Tuning a nanobody against a CadC family regulator

The target is a CadC family transcriptional regulator, possibly just one domain of the full protein. The binding site spans helices, strands and loops, and mixes hydrophobic side chains with charged and polar ones.

Target sequence: MTKIISLKNCSEESIVKVKKYEEMDCGILAILNKHPTPIWDIWLKYRDEVKGIEVIDRRMQSLRKKGLVANIAGKGWVRV

Starting nanobody: EVQLVESGGGLVQAGGSLRLSCVASGIDVSSNVMAWYRQPPGNERDWVATIHREETNYADSVKGRFTVSRDNAKNTLYLQMNSLEPEDTATYYCWDGNYQIWGQGTLVTVSS

Backbone model:
């Protein structure tokens, strides 16, 4: 079948949440570079938009699974 | 050599209290983002609380009942759990967000 899930099979709430996280992921990638950025600094940029830092952590894990970021232990996140 | 070790879990009756500890070794966690998560039986791991320096945040389900704190001299993170409910039954995990590491967990069982 396909490797990409169609949004037309999702609820309206699911579609809105996917779009919100896509915008957040793009913003995170735009602020990251080859120098490690601690998760707290990423959280500070989004603290008014999400309820907790765990939302940021979930986005970072998603971006890492896509091969777009990496974690330098003890230092922070870099853009690959 | 970098390690988080949770303790303090056990069996408690509903309405009771427990204090969990997470001792860090091999790293200084005083400036790190630290959190507690929990995994109820048969469910996914859920966020509970986060601490960074003086700032704390809590999941809605535990707000007012749980308090995260730390003792930098002991390199230890705490979770004070009050007014425990059966729904709080879970394995509780300590997490360091800077190192991206987890402890082994400590089981909390709240009986009705």
């Amino acid at each position: 079948m396909t490797k990409i899930i169609s949004l037309k099979n999702c609820s309206e709430e699911s579609i809105v949440k996917v779009k919100k996280y896509e915008e957040m992921d793009c913003g995170i990638l735009a602020i990251l570079n080859k120098h490690p950025t601690p998760i707290w600094d990423i959280w500070l940029k989004y603290r008014d938009e999400v309820k907790g830092i765990e939302v940021i952590d979930r986005r970072m894990q998603s971006l890492r699974k896509k091969g777009l970021v990496a974690n330098i232990a003890g230092k922070g996140w870099v853009r690959v | 050599e970098v390690q988080l070790v949770e303790s303090g879990g056990g069996l408690v009756q509903a309405g009771g209290s427990l204090r969990l500890s997470c001792v860090a070794s091999g790293i200084d966690v005083s400036s790190n983002v630290m959190a507690w998560y929990r995994q109820p039986p048969g469910n996914e791991r859920d966020w509970v609380a986060t601490i960074h320096r003086e700032e704390t945040n809590y999941a809605d389900s535990v707000k007012g009942r749980f308090t995260v704190s730390r003792d930098n001299a002991k390199n230890t993170l705490y979770l004070q759990m009050n007014s425990l409910e059966p729904e709080d039954t879970a394995t509780y995990y300590c997490w360091d967000g800077n190192y991206q590491i987890w402890g082994q967990g400590t089981l909390v069982t709240v009986s009705s």

Numbering runs sequentially along each chain, without an antibody numbering scheme. Every structure and binding outcome here is computed rather than measured. Each candidate is made from, and compared with, the best design so far, called the template. Mutations are always in the binder.

1. In the binder's CDR3, N98 makes a backbone-to-backbone hydrogen bond with target G74, and Y99 rests on target A73 and G74. Is N98S with Y99R a predicted gain, loss or neutral change? Result: Loss. The model cannot place this candidate reliably. Removing a ring from that flat loop may hurt, but either mutation could be responsible.

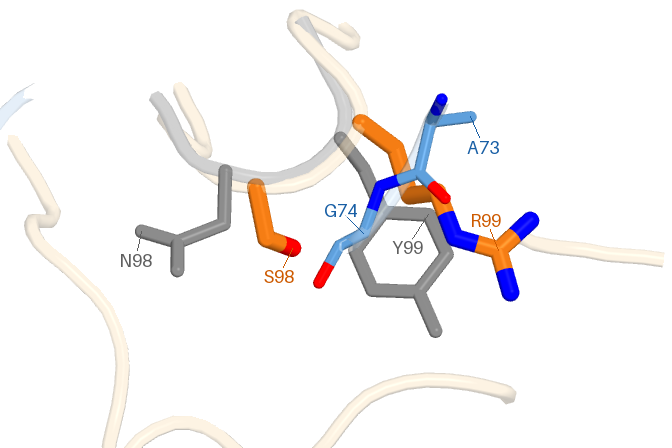
N98S and Y99R laid onto the template's pose near A73 and G74, with old side chains gray, new ones orange and target residues blue. Dashes in these pictures mark polar contacts in a single prediction; a bond that most other predictions lack is treated as absent in the text.

2. Binder E55, in CDR2, lies against target W40 and forms a salt bridge with target R47. Would I regret ordering E55N? Result: Not really; predicted binding is about the same. Asparagine only grazes W40, and both the salt bridge and binder H52's hydrogen bond to W40 disappear. Neither link seems essential.

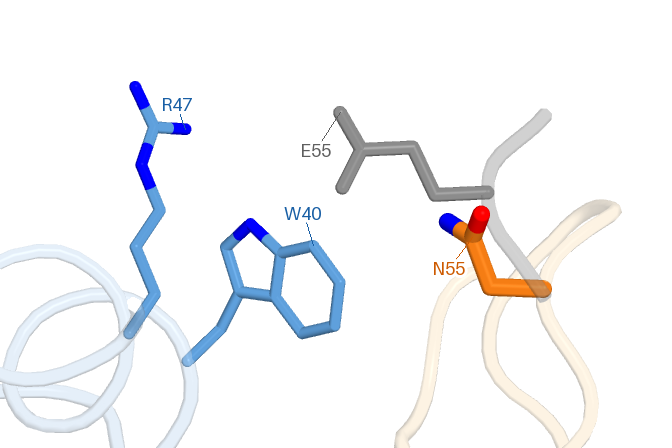
E55N beside target W40 and R47.

3. Binder H52, also in CDR2, packs against target W40 and hydrogen-bonds to it, while E55 touches W40 and R47. Were the binder to carry H52I and E55P, how would it fare? Result: Likely worse than the template. No trustworthy pose emerges. Proline may distort the loop, or isoleucine may fit W40 poorly; the pair cannot tell us which.

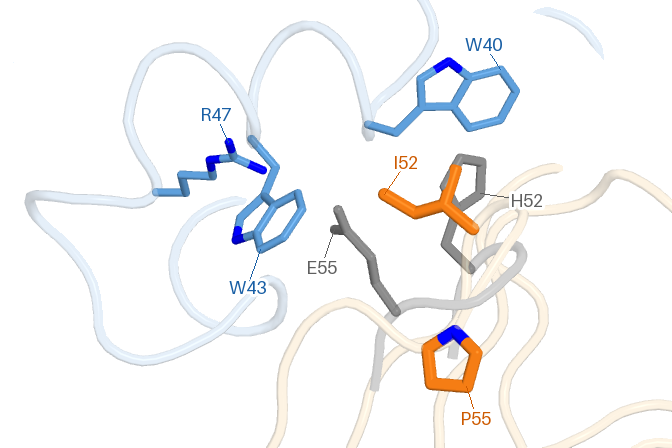
H52I and E55P near target W40, W43 and R47.

4. Binder Y99 covers target A73 and G74. Is Y99W a gain, a loss or neutral for predicted binding? Result: Neutral. Tryptophan covers the same residues, so the larger ring apparently finds nothing extra to hold.

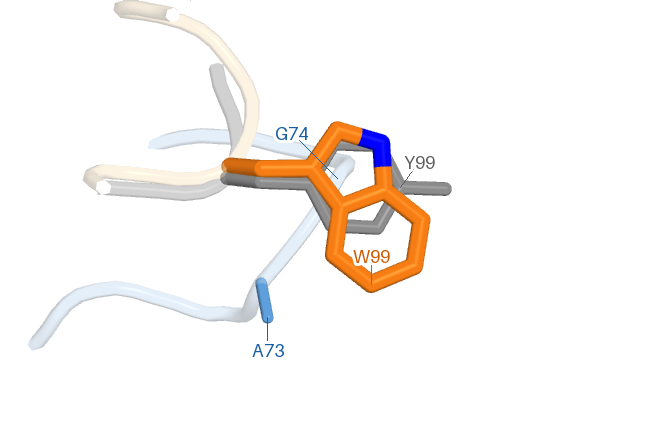
Y99W beside target A73 and G74.

5. Binder V33, in CDR1, sits against target I39 and W40, and G97, in CDR3, just brushes I39. Is V33F with G97R an order I'd regret? Result: Probably; predicted binding gets worse. The complex has no dependable pose. Crowding at 33 or a charge beside hydrophobic I39 could each explain that.

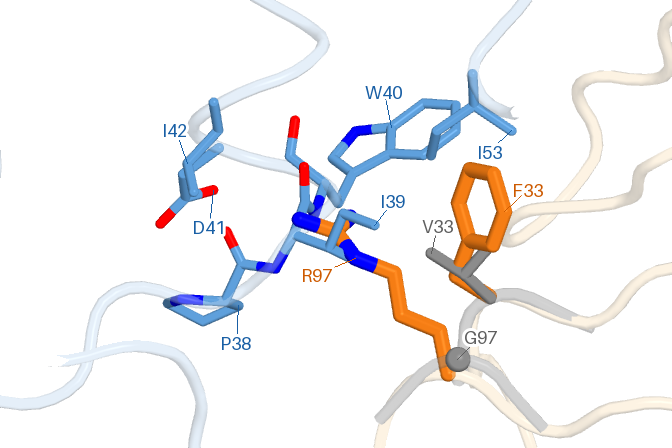
V33F and G97R laid onto the template's pose, near target residues including I39, W40 and I53.

6. How would the binder fare with V33A, which trims the valine touching target I39 and W40? Result: Likely on par with the template. Alanine keeps W40 but loses I39. Binder T50 now reaches W40, and binder W47 gains a backbone hydrogen bond with target E54, which may compensate.

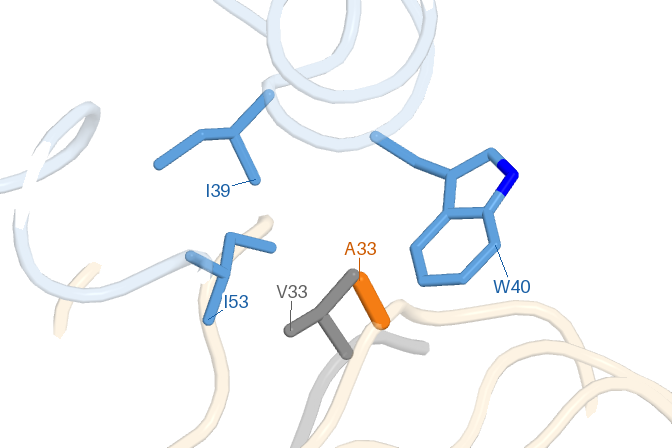
V33A with target I39, W40 and I53.

7. Y99F removes the hydroxyl from the ring lying on target A73 and G74. Predicted gain, loss or neutral? Result: Neutral. The packing persists, suggesting that the hydroxyl contributes little.

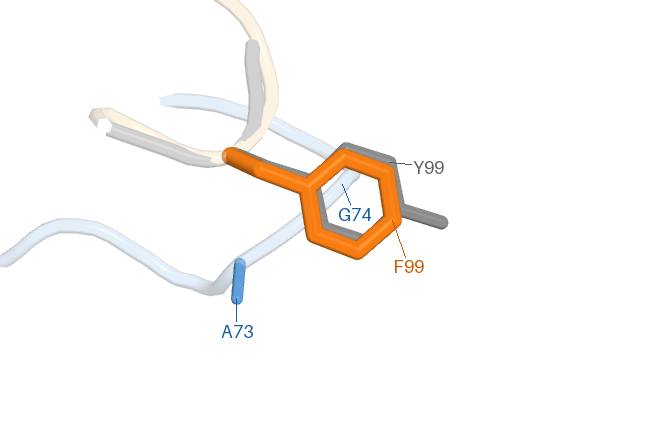
Y99F beside target A73 and G74.

8. Binder G97 makes only glancing contact with target I39. Would I regret ordering G97F? Result: No, it improves predicted binding, and this candidate becomes the template. Phenylalanine packs against target I39, I53, E54 and D57, probably filling space that glycine leaves empty. Binder Q100 gains hydrogen bonds to target D57 and R64, and binder N57 gains one to the backbone of target K51. In exchange, the binder loses V33's packing on I39, W95's packing on D57 and H52's hydrogen bond to W40.

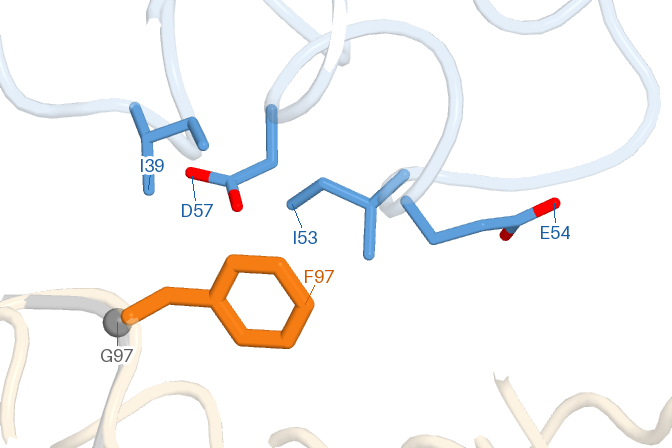
G97F among target I39, I53, E54 and D57.

9. With F97 in place, binder Y99 still lies on target A73 and G74. How would Y99W fare here? Result: Likely level with the template. The contacts are unchanged, and this spot again seems indifferent to ring size.

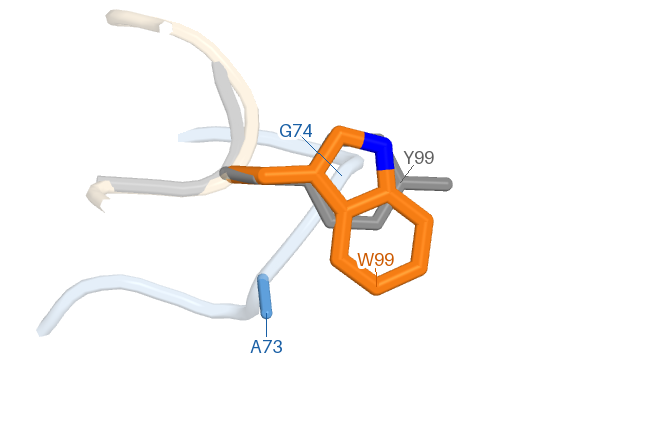
Y99W in the F97 template, beside target A73 and G74.

10. Binder N57, in CDR2, hydrogen-bonds to the backbone of target K51. Does N57H come out as a predicted gain, loss or neutral change? Result: Neutral. Histidine makes no lasting contact, so that bond appears dispensable.

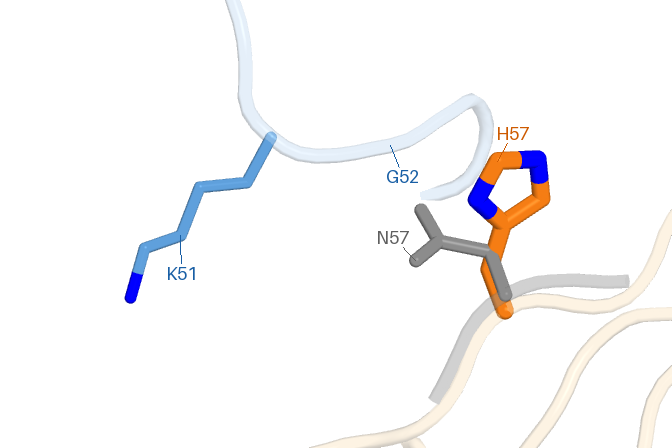
N57H near target K51 and G52.

11. Binder S31, in CDR1, has no consistent contact with the target, while N57 bonds to target K51's backbone. Would I regret ordering S31R with N57Q? Result: No, predicted binding improves, and both mutations join the template. The longer glutamine bonds to the backbone of target I53 instead, perhaps with better geometry. R31 makes no stable contact, but it could act indirectly, so neither mutation earns sole credit.

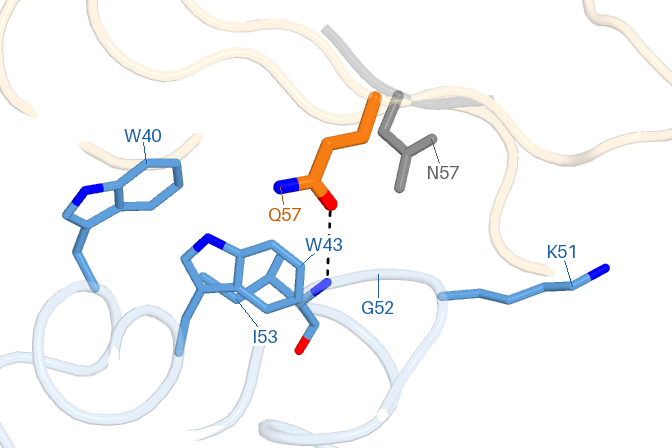
N57Q near target W40, W43, K51, G52 and I53.

12. In this template, binder E55 packs on target W40 without its earlier salt bridge. Were the binder to carry E55L, how would it do? Result: Likely better, making it the new template. Leucine also packs on W40, although binder T50 and F97 lose touch with target I53. A hydrophobic side chain plausibly suits the tryptophan better than charged glutamate or the polar asparagine tried earlier.

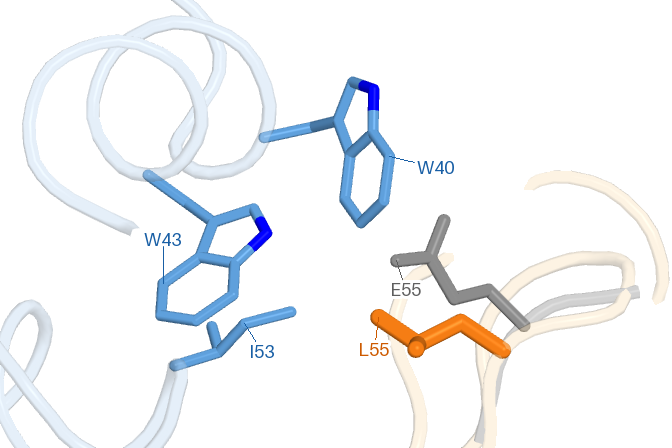
E55L with target W40, W43 and I53.

13. In CDR3, binder W95 grazes target D57, while Q100 hydrogen-bonds to target D57 and Q61 and packs on N71 and W77. Is W95K with Q100L a predicted gain, loss or neutral change? Result: Loss. Lysine forms a salt bridge with D57, and binder T50 and F97 regain I53. Leucine keeps the packing on N71 and W77 but cannot make glutamine's hydrogen bonds. Losing those bonds, or the tryptophan's bulk, may outweigh the new contacts.

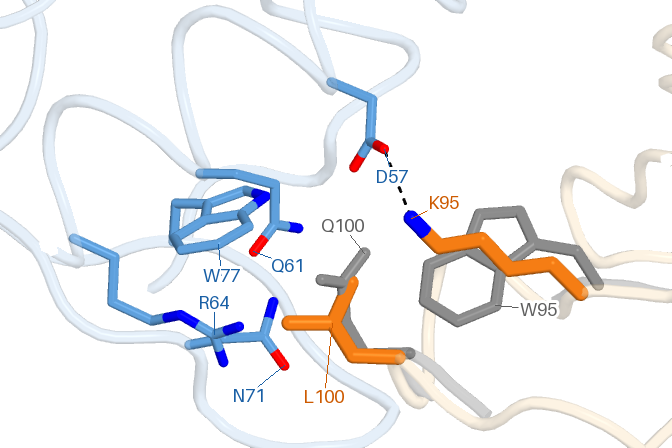
W95K and Q100L with target D57, Q61, R64, N71 and W77.

14. Binder H52 still packs against target W40. Is H52F something I'd regret ordering? Result: Probably; predicted binding weakens. Phenylalanine packs on W40 too, and histidine's hydrogen bond is already absent from the template, so the contacts do not explain the drop.

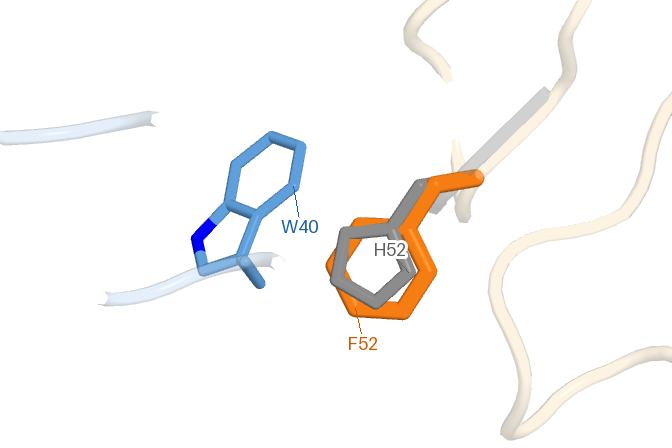
H52F beside target W40.

15. Binder F97 touches target I39, E54 and D57, and Q100 engages target D57, Q61, N71 and W77. How would the binder fare with F97G and Q100V? Result: Likely far worse than the template. The model finds no convincing pose. Stripping away both a ring and a hydrogen-bonding amide probably leaves CDR3 with too little grip.

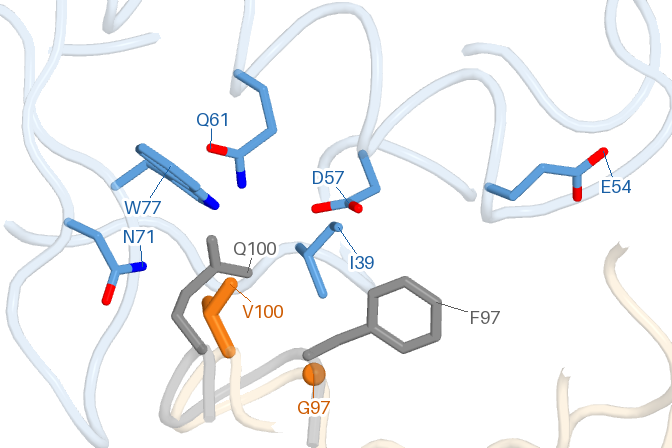
F97G and Q100V with target I39, E54, D57, Q61, N71 and W77.

16. F97G alone removes the ring from target I39, E54 and D57 while keeping binder Q100. Predicted gain, loss or neutral? Result: A large loss. Glycine hardly reaches I39, and Q100 loses its bond to D57. Renewed packing by binder T50 on target I53 and W95 on D57 does not make up for it. The ring appears both to fill space and to help position Q100.

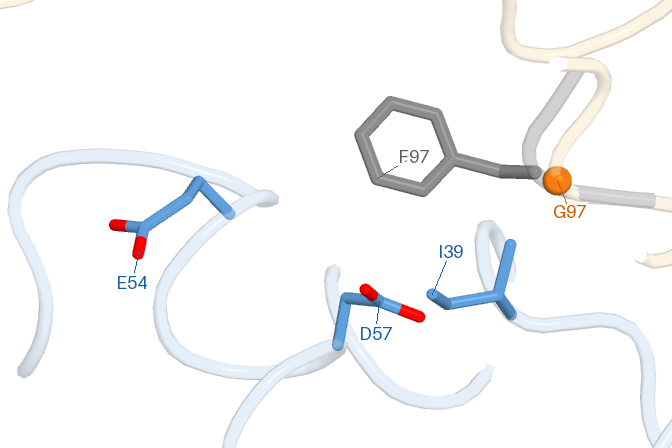
F97G with target I39, E54 and D57.

The best design is candidate 12, carrying S31R, E55L, N57Q and G97F. It is predicted to bind far better than the start, with moderate confidence in the modelled interface.

Final sequence: EVQLVESGGGLVQAGGSLRLSCVASGIDVSRNVMAWYRQPPGNERDWVATIHRELTQYADSVKGRFTVSRDNAKNTLYLQMNSLEPEDTATYYCWDFNYQIWGQGTLVTVSS

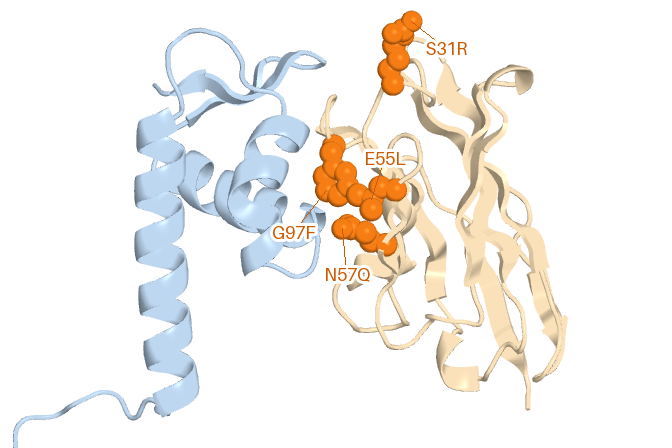
The final complex, with the target pale blue, the binder pale orange and side chains that differ from the start as orange spheres.

So what does this target want? Most clearly, the predictions favor phenylalanine at binder position 97, against target I39, E54 and D57. Around target W40, they favor leucine at 55 and histidine at 52. Glutamine at 57, reaching target I53's backbone, is favored together with R31. Glutamine at 100 looks worth keeping for its bonds to target D57 and Q61 and its packing on N71 and W77, though it is never changed alone.

Any of Y, F or W serves at binder position 99 over target A73 and G74, and valine or alanine serves at 33. The final model also retains binder N98's backbone bond to target G74, W47's packing on target E54 and D60's salt bridge with target K51, none of them tested in isolation.

The predictions argue against glycine at 97 and phenylalanine at 52. They also disfavor the pairs N98S with Y99R, H52I with E55P, V33F with G97R, and W95K with Q100L, without showing which member does the damage.